# A minibinder against a Blastocystis ferredoxin-type protein

A glutamate at the end of a helix sits amid the site, beside a strand rich in acidic side chains. The target is a 2Fe-2S ferredoxin-type domain-containing protein from Blastocystis hominis, possibly just one domain of it, and the binder is an 88-residue helical miniprotein.

Target sequence: MAFLLRSVPLLTKRTCYSVFTRQFGVEFKLHSVADEDTIDVEADKGLTLLDVCQNEGVDVTAVCGGGGSCGSCNVILPQDLFDALPPAKEQEAELLNTVVFGRKPTSRLACCVKISEKFAGKTIEVPLPL

Starting binder: GPSKKENEEIYKVEAETFDAVIDSLKNGSKKYLDYKAKAYNLMIKAGYVKEARRLARMFTYQAQKGNVAMVRKLKEIHKREMKKILGL

This is the structural model for those sequences.
């Protein structure tokens, strides 16, 4: 099915809207408990979830500045996203199990989680900052 | 709630604030501080308290730690959200 054409100049507008309106970032939601608000975000793959929170002005604790050593950037993922992501590596898992205040079963450290297509349409809970 | 005219003024000043943050990143201009304060005050007056606080944190962060490409992307995302509110 190769009759659909070469890259088309902007003046050819018989297009599928979903293809041309995509912004190339992954679209998902952040629920800020502190702000009692849910916002839509669009973020490039490879950013950390902490980067996204900070870029959007969501109130999040990051005592170690995103270094992955302090356990302060706890976020709560929906179960399906949590299960789909690579499991927490040793240092993150240790912090989650020992020092993370308010840890939940699907908690991850925002500085240790990278944005991927699996985030599309999900809502991440950002708990009250410490 | 806020009138259409109030929302249009807020949207205009917010867009100007994004542009002023870009100028700050490019040339060190501090004009974004005035625009940020104006947007904040308009949003508070209109009852957008949560949104005003979040955007103020975002503008401050981006002016200090951000980059032009990120701020342009955030401006476009914000524009889409405001169009929904304004019914555009």
């Amino acid at each position: 099915m190769a009759f659909l054409l070469r890259s088309v100049p902007l003046l050819t507008k018989r297009t599928c809207y979903s293809v041309f309106t995509r912004q190339f970032g992954v679209e998902f939601k952040l629920h800020s408990v502190a702000d009692e608000d849910t916002i839509d975000v669009e973020a490039d793959k490879g950013l950390t979830l902490l980067d996204v929170c900070q870029n959007e002005g969501v109130d999040v604790t990051a005592v170690c500045g995103g270094g992955g050593s302090c356990g302060s950037c706890n976020v709560i993922l929906p179960q399906d996203l949590f299960d789909a992501l690579p499991p927490a590596k040793e240092q993150e898992a240790e912090l989650l199990n020992t020092v993370v205040f308010g840890r939940k079963p699907t908690s991850r450290l925002a500085c240790c989680v990278k944005i991927s297509e699996k985030f599309a349409g999900k809502t991440i809970e950002v708990p009250l900052p410490l | 709630g806020p009138s259409k005219k109030e929302n249009e003024e807020i949207y205009k000043v917010e867009a100007e604030t994004f542009d002023a943050v870009i100028d700050s990143l490019k040339n060190g201009s501090k004009k974004y501080l005035d625009y940020k304060a104006k947007a904040y005050n308009l949003m508070i007056k209109a009852g957008y308290v949560k949104e005003a606080r979040r955007l103020a944190r975002m503008f401050t962060y981006q002016a200090q730690k951000g980059n032009v490409a990120m701020v342009r992307k955030l401006k476009e995302i914000h524009k889409r959200e405001m169009k929904k509110i304004l019914g555009l």

That glutamate is the target's E56, and the binder approaches it with helices 3 and 4. Every structure and outcome here comes from computation, with no affinity measured. Each design is built on, and compared with, the best so far, called the working design. All replacements are in the binder.

## Q62L

Binder Q62, in helix 3, hydrogen-bonds to target N55. In this binder, Q62L is predicted to reduce binding. The model cannot place the variant reliably. Leucine cannot make that hydrogen bond, which may matter in this background.

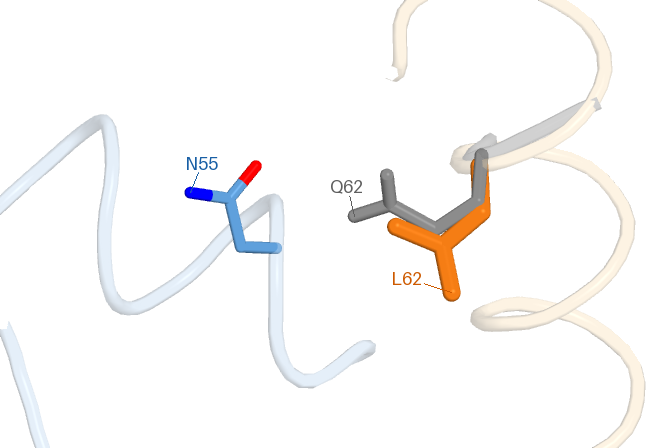
Q62L overlaid on the earlier pose near N55, with the old side chain gray, the new one orange and target residues blue. Only one of the repeated predictions is pictured each time, with dashes for its possible hydrogen bonds; a bond that most other predictions lack is treated as absent in the text.

## R54A

Binder R54, in helix 3, lies against target I39 and G57, and makes both a salt bridge and a backbone hydrogen bond with E56. R54A versus the working design: weaker predicted binding. No dependable pose emerges, probably because alanine has neither the reach nor the charge for these contacts.

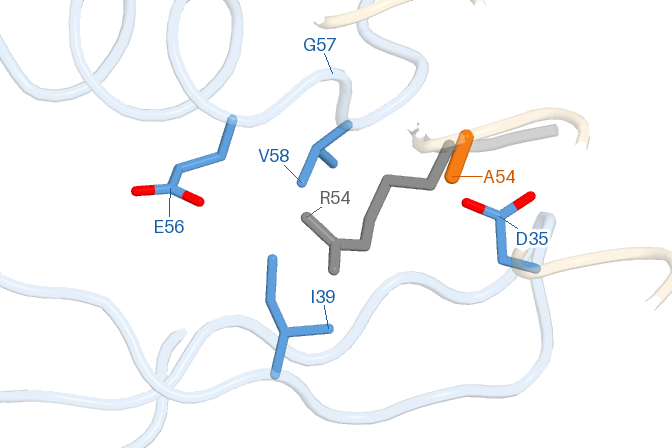
R54A overlaid on the earlier pose, with target I39, E56 and G57.

## K50Q

Binder K50, also in helix 3, hydrogen-bonds to the backbone of target E36 and rests against D37. Against the working design, K50Q is computed to be worse. Its placement is uncertain. Glutamine can still donate hydrogen bonds, so the likelier loss is positive charge beside an acidic stretch.

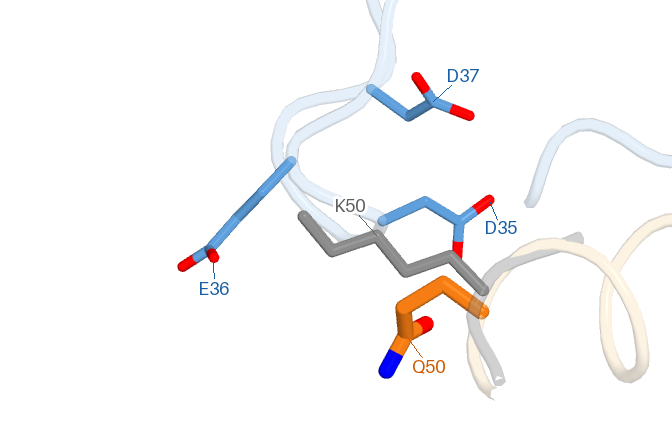
K50Q overlaid on the earlier pose, with target D35, E36 and D37.

## E81R

Binder E81, in helix 4, sits close to the like charge of target D40. According to the prediction, E81R makes the binder far better at holding the target. The arginine hydrogen-bonds to the backbone of D40 and forms a salt bridge with target E56, apparently turning repulsion into attraction. This becomes the working design.

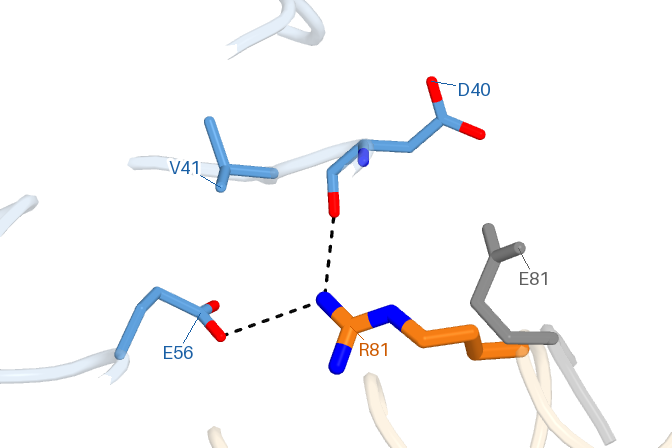
E81R with target D40, V41 and E56.

## Y61Q/Q62A/M70Q

Binder Y61 touches and hydrogen-bonds to target Q54, Q62 hydrogen-bonds to the side chain and backbone of target N55, and M70 in helix 4 leans on N55. Together the replacements are predicted to reduce binding sharply. The complex has no reliable arrangement. Disturbing three contacts with the target helix may be too much, though the blame cannot be divided.

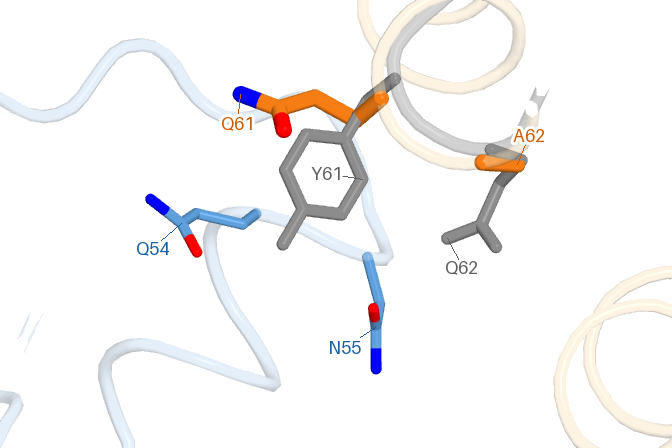
Y61Q and Q62A with target Q54 and N55.

## E76K/R80Q

In helix 4, binder E76 has no steady target contact, while R80 forms a salt bridge with target E42. E76K/R80Q versus the working design: weaker in the model. Neither new residue engages the target consistently. The lost bridge is the likely cost, and extra positive charge at a noncontacting position does not make up for it.

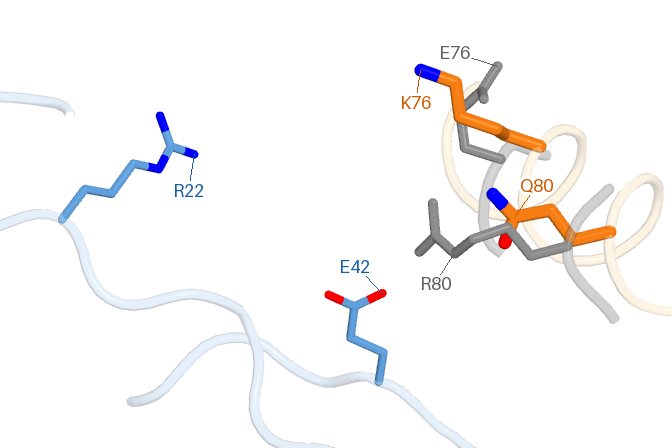
E76K and R80Q with target R22 and E42.

## E6D/S24Y/I77R

Binder E6 and S24, in helix 1, make no lasting target contact, and I77 in helix 4 rests on target E42. This combination is computed to be better and becomes the working design. R77 keeps that packing, hydrogen-bonds to the E42 backbone, and forms salt bridges with target E42 and D44. Binder D6 and Y24 still make no steady contact, so the arginine is the plausible source of the gain, although it is not tested alone.

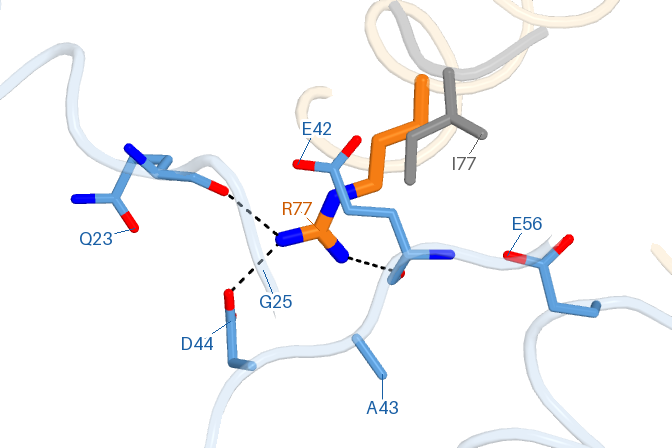
I77R with target Q23, E42 and D44.

## R54S

Binder R54 still holds target E56 and lies against I39 and G57. According to the prediction, R54S makes the binder far worse at holding the target. No trustworthy pose remains. Serine is polar, but presumably too short to reach E56, and it has no charge to offer.

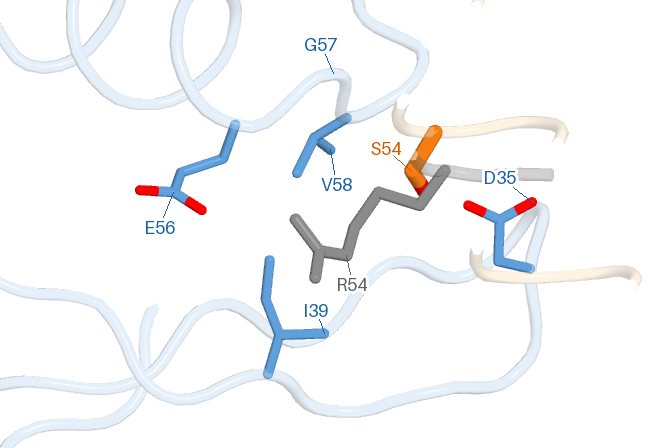
R54S with target I39, E56 and G57.

## R54I/Y61T

These replacements remove the binder arginine at target E56 and the tyrosine that touches and hydrogen-bonds to target Q54. In this binder, the pair is predicted to reduce binding greatly. The model finds no convincing placement. Isoleucine offers packing surface without a salt bridge, and threonine lacks the ring's reach, so either could contribute.

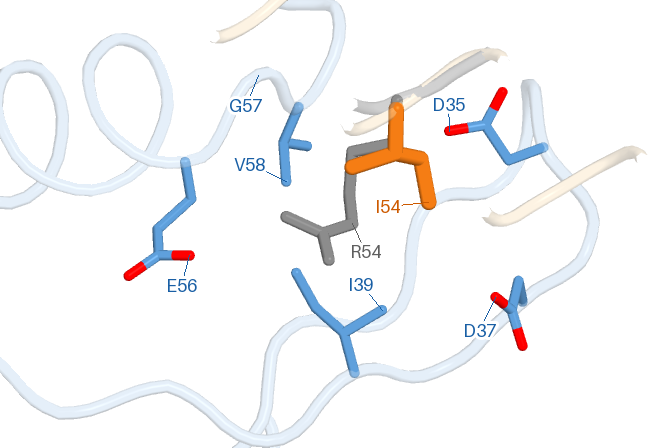
R54I overlaid on the earlier pose, with target I39, E56 and G57.

## Q62L/G66S

Binder Q62 hydrogen-bonds to target N55, and G66, in a loop, has no steady target contact. Q62L/G66S versus the working design: stronger predicted binding, so both are carried forward. L62 only grazes N55, and S66 makes no lasting contact. Elsewhere, binder Y61 gains packing against target N55, M70 shifts from N55 to target L47, and K73 settles against target D44.

A small repositioning may explain the gain. Q62L alone fared worse in the starting binder, but the background has changed too, so the difference cannot be assigned to G66S.

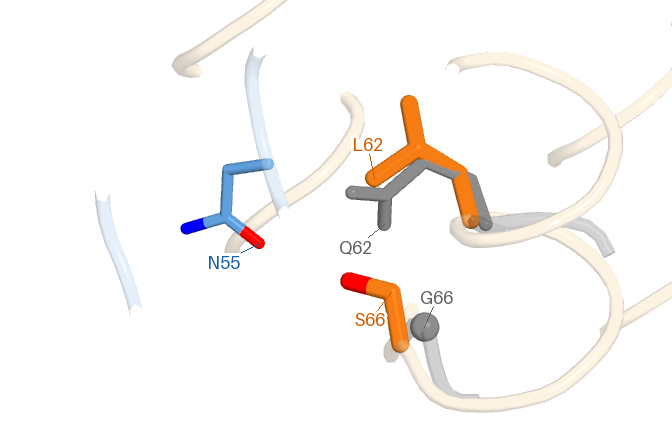
Q62L and G66S with target N55.

## K50N/R54V

Binder K50 contacts target E36 and D37, while R54 contacts target I39, E56 and G57. Relative to the working design, K50N/R54V is computed to be far worse. Its pose is unresolved. Two long, positive side chains become short and neutral, which probably leaves this acidic patch poorly matched.

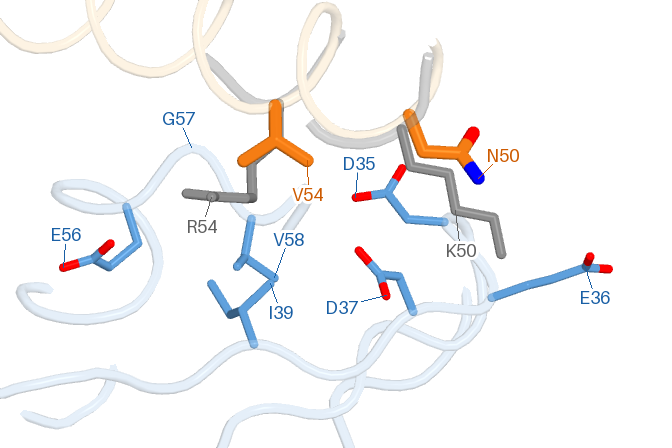
K50N and R54V overlaid on the earlier pose, with target E36, D37 and E56.

## K50M

Binder K50 reaches the backbone of target E36 and lies along D37. According to the prediction, K50M makes the binder much worse at holding the target. The variant cannot be positioned with confidence. Methionine approximates lysine's shape without its charged tip, suggesting that length alone is insufficient.

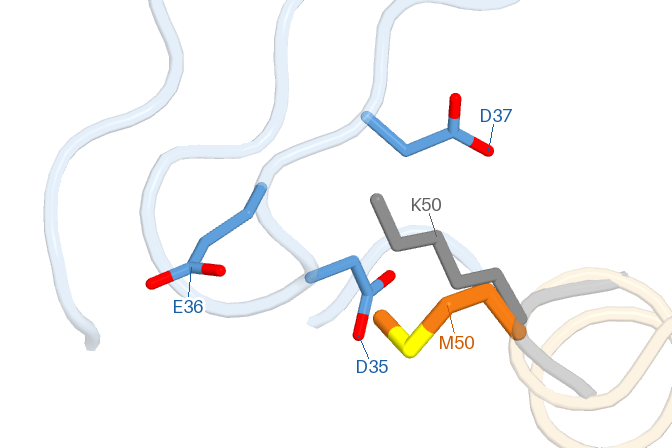
K50M with target D35, E36 and D37.

## R54K/R77H/R81Y

Binder R54 and R81 both form salt bridges with target E56. R77 bridges target E42 and D44 and hydrogen-bonds to the backbones of Q23 and E42. Replacing all three is predicted to reduce binding severely, and no credible pose is found. Tyrosine and, usually, histidine are neutral, so much of the charge pairing is probably gone. Whether lysine alone could serve at position 54 remains open.

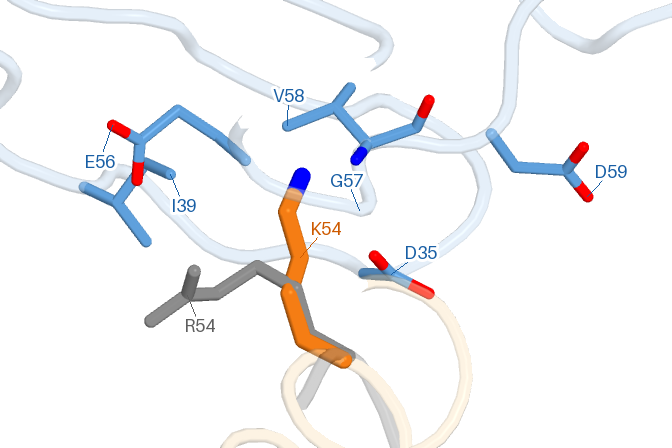
R54K overlaid on the earlier pose, with target I39, E56 and G57.

## K50R

Binder K50 contributes a backbone hydrogen bond to target E36 and packing against D37. K50R versus the working design: about equivalent in predicted binding, and it is not adopted. Arginine keeps the packing but loses the hydrogen bond, and binder K73 no longer packs against target D44. Beside the glutamine and methionine results, this suggests that positive charge matters more here than that particular bond.

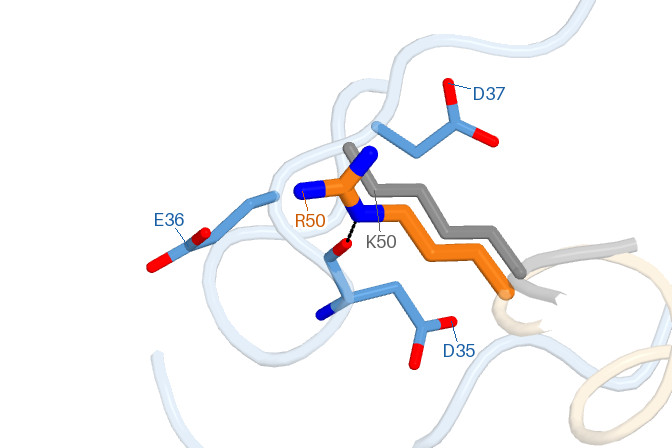
K50R with target D35, E36 and D37.

## K50L/E51K/K84M

Binder K50 touches target E36 and D37, E51 sits near the like charge of D37, and K84 in helix 4 has no steady target contact. The combination is computed to be far worse than the working design, with no well-defined pose. Losing the charge at position 50 is a likely cause, and a lysine next door does not rescue this design.

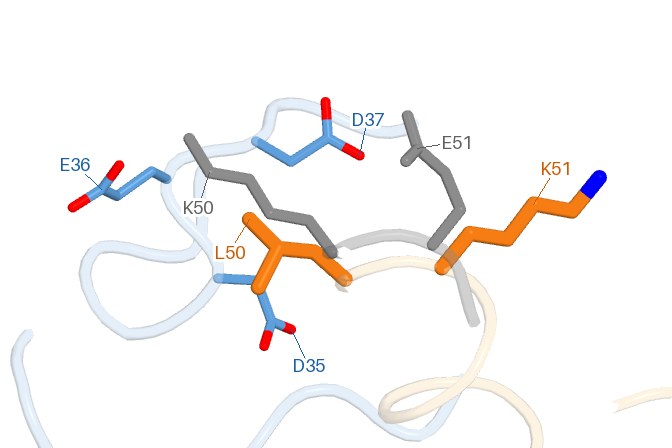
K50L and E51K with target D35, E36 and D37.

## M70E/L74Y/R81Q

In helix 4, binder M70 touches target L47, L74 touches target N55, and R81 engages target D40 and E56. According to the prediction, these replacements make the binder worse at holding the target. E70 makes no steady contact, while Y74 keeps its packing and adds a hydrogen bond to N55. Q81 retains the D40 backbone bond but trades the E56 salt bridge for a hydrogen bond. The lost charge pair and hydrophobic contact plausibly outweigh the additions.

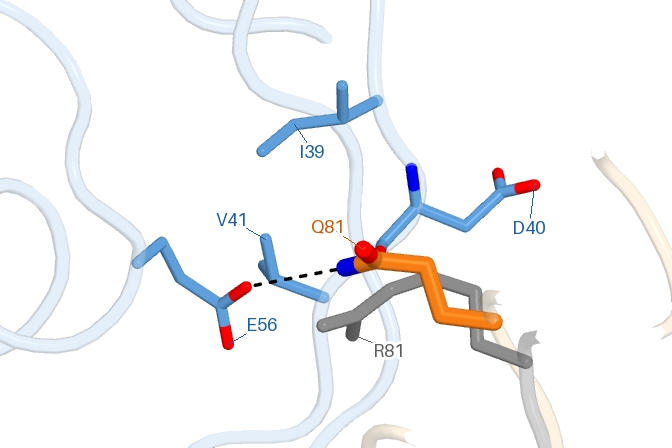
R81Q with target D40, V41 and E56.

## E8K/V21I/A56D

Binder E8 and V21 lie in helix 1 and A56 in helix 3, none in steady contact with the target. In this binder, the trio is predicted to reduce binding strongly. The pose becomes uncertain, which the contacts do not explain. An aspartate might destabilize helix 3, but that is conjecture.

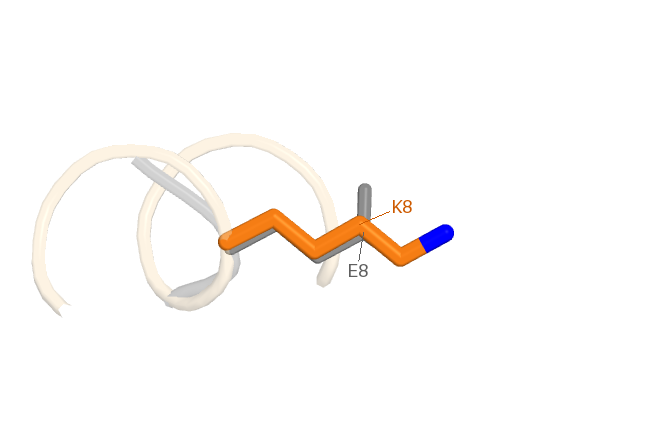
E8K overlaid on the earlier pose, with no target residue close enough to draw.

## E51L

Binder E51, in helix 3, sits near the negative charge of target D37. E51L versus the working design: essentially equivalent in the model, so E51 stays. Leucine makes no steady target contact. Unlike E81R, it removes a like charge without adding an attraction, which may be why little changes.

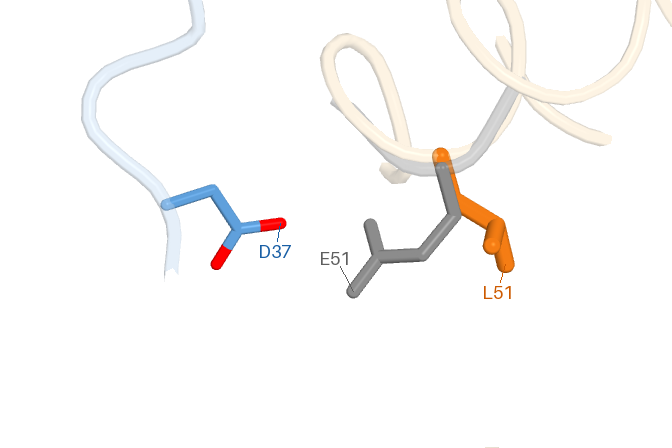
E51L with target D37.

## The resulting binder

The best design carries E6D/S24Y/Q62L/G66S/I77R/E81R. It is predicted to bind far better than the starting binder, with a confidently modelled interface.

Final binder: GPSKKDNEEIYKVEAETFDAVIDYLKNGSKKYLDYKAKAYNLMIKAGYVKEARRLARMFTYLAQKSNVAMVRKLKERHKRRMKKILGL

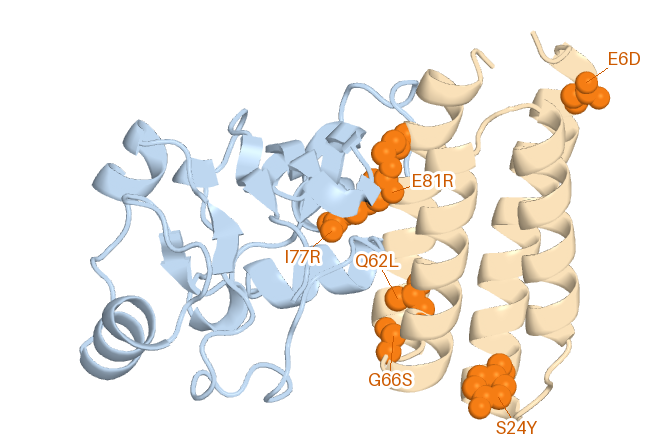
The final complex, with the target pale blue, the binder pale orange and side chains that differ from the start as orange spheres.

## What this target wants

The predictions favor long, positive side chains aimed at the target's carboxylates and backbone carbonyls. On binder helix 3, that means lysine or arginine at position 50, beside target E36 and D37, and arginine at 54, against target E56. On helix 4, they favor arginine at 81 for target D40 and E56 and, on evidence from combined replacements, at 77 and 80 for target E42, with R77 also reaching D44. Binder R57 and K73 add salt bridges to target D35 and D44, but are never varied.

Around these charges, binder Y61, M58, M70 and L74 supply aromatic and hydrophobic packing against target L47 and Q54 through E56, though none is tested alone. Position 62 appears to depend on context, and position 51 tolerates leucine.

The predictions disfavor neutral residues at binder positions 50 and 54, an acid at 81, and exchanging salt bridges for neutral contacts. Positive charge seems to help where it meets a partner, and even replacements outside the interface can undo the modelled complex.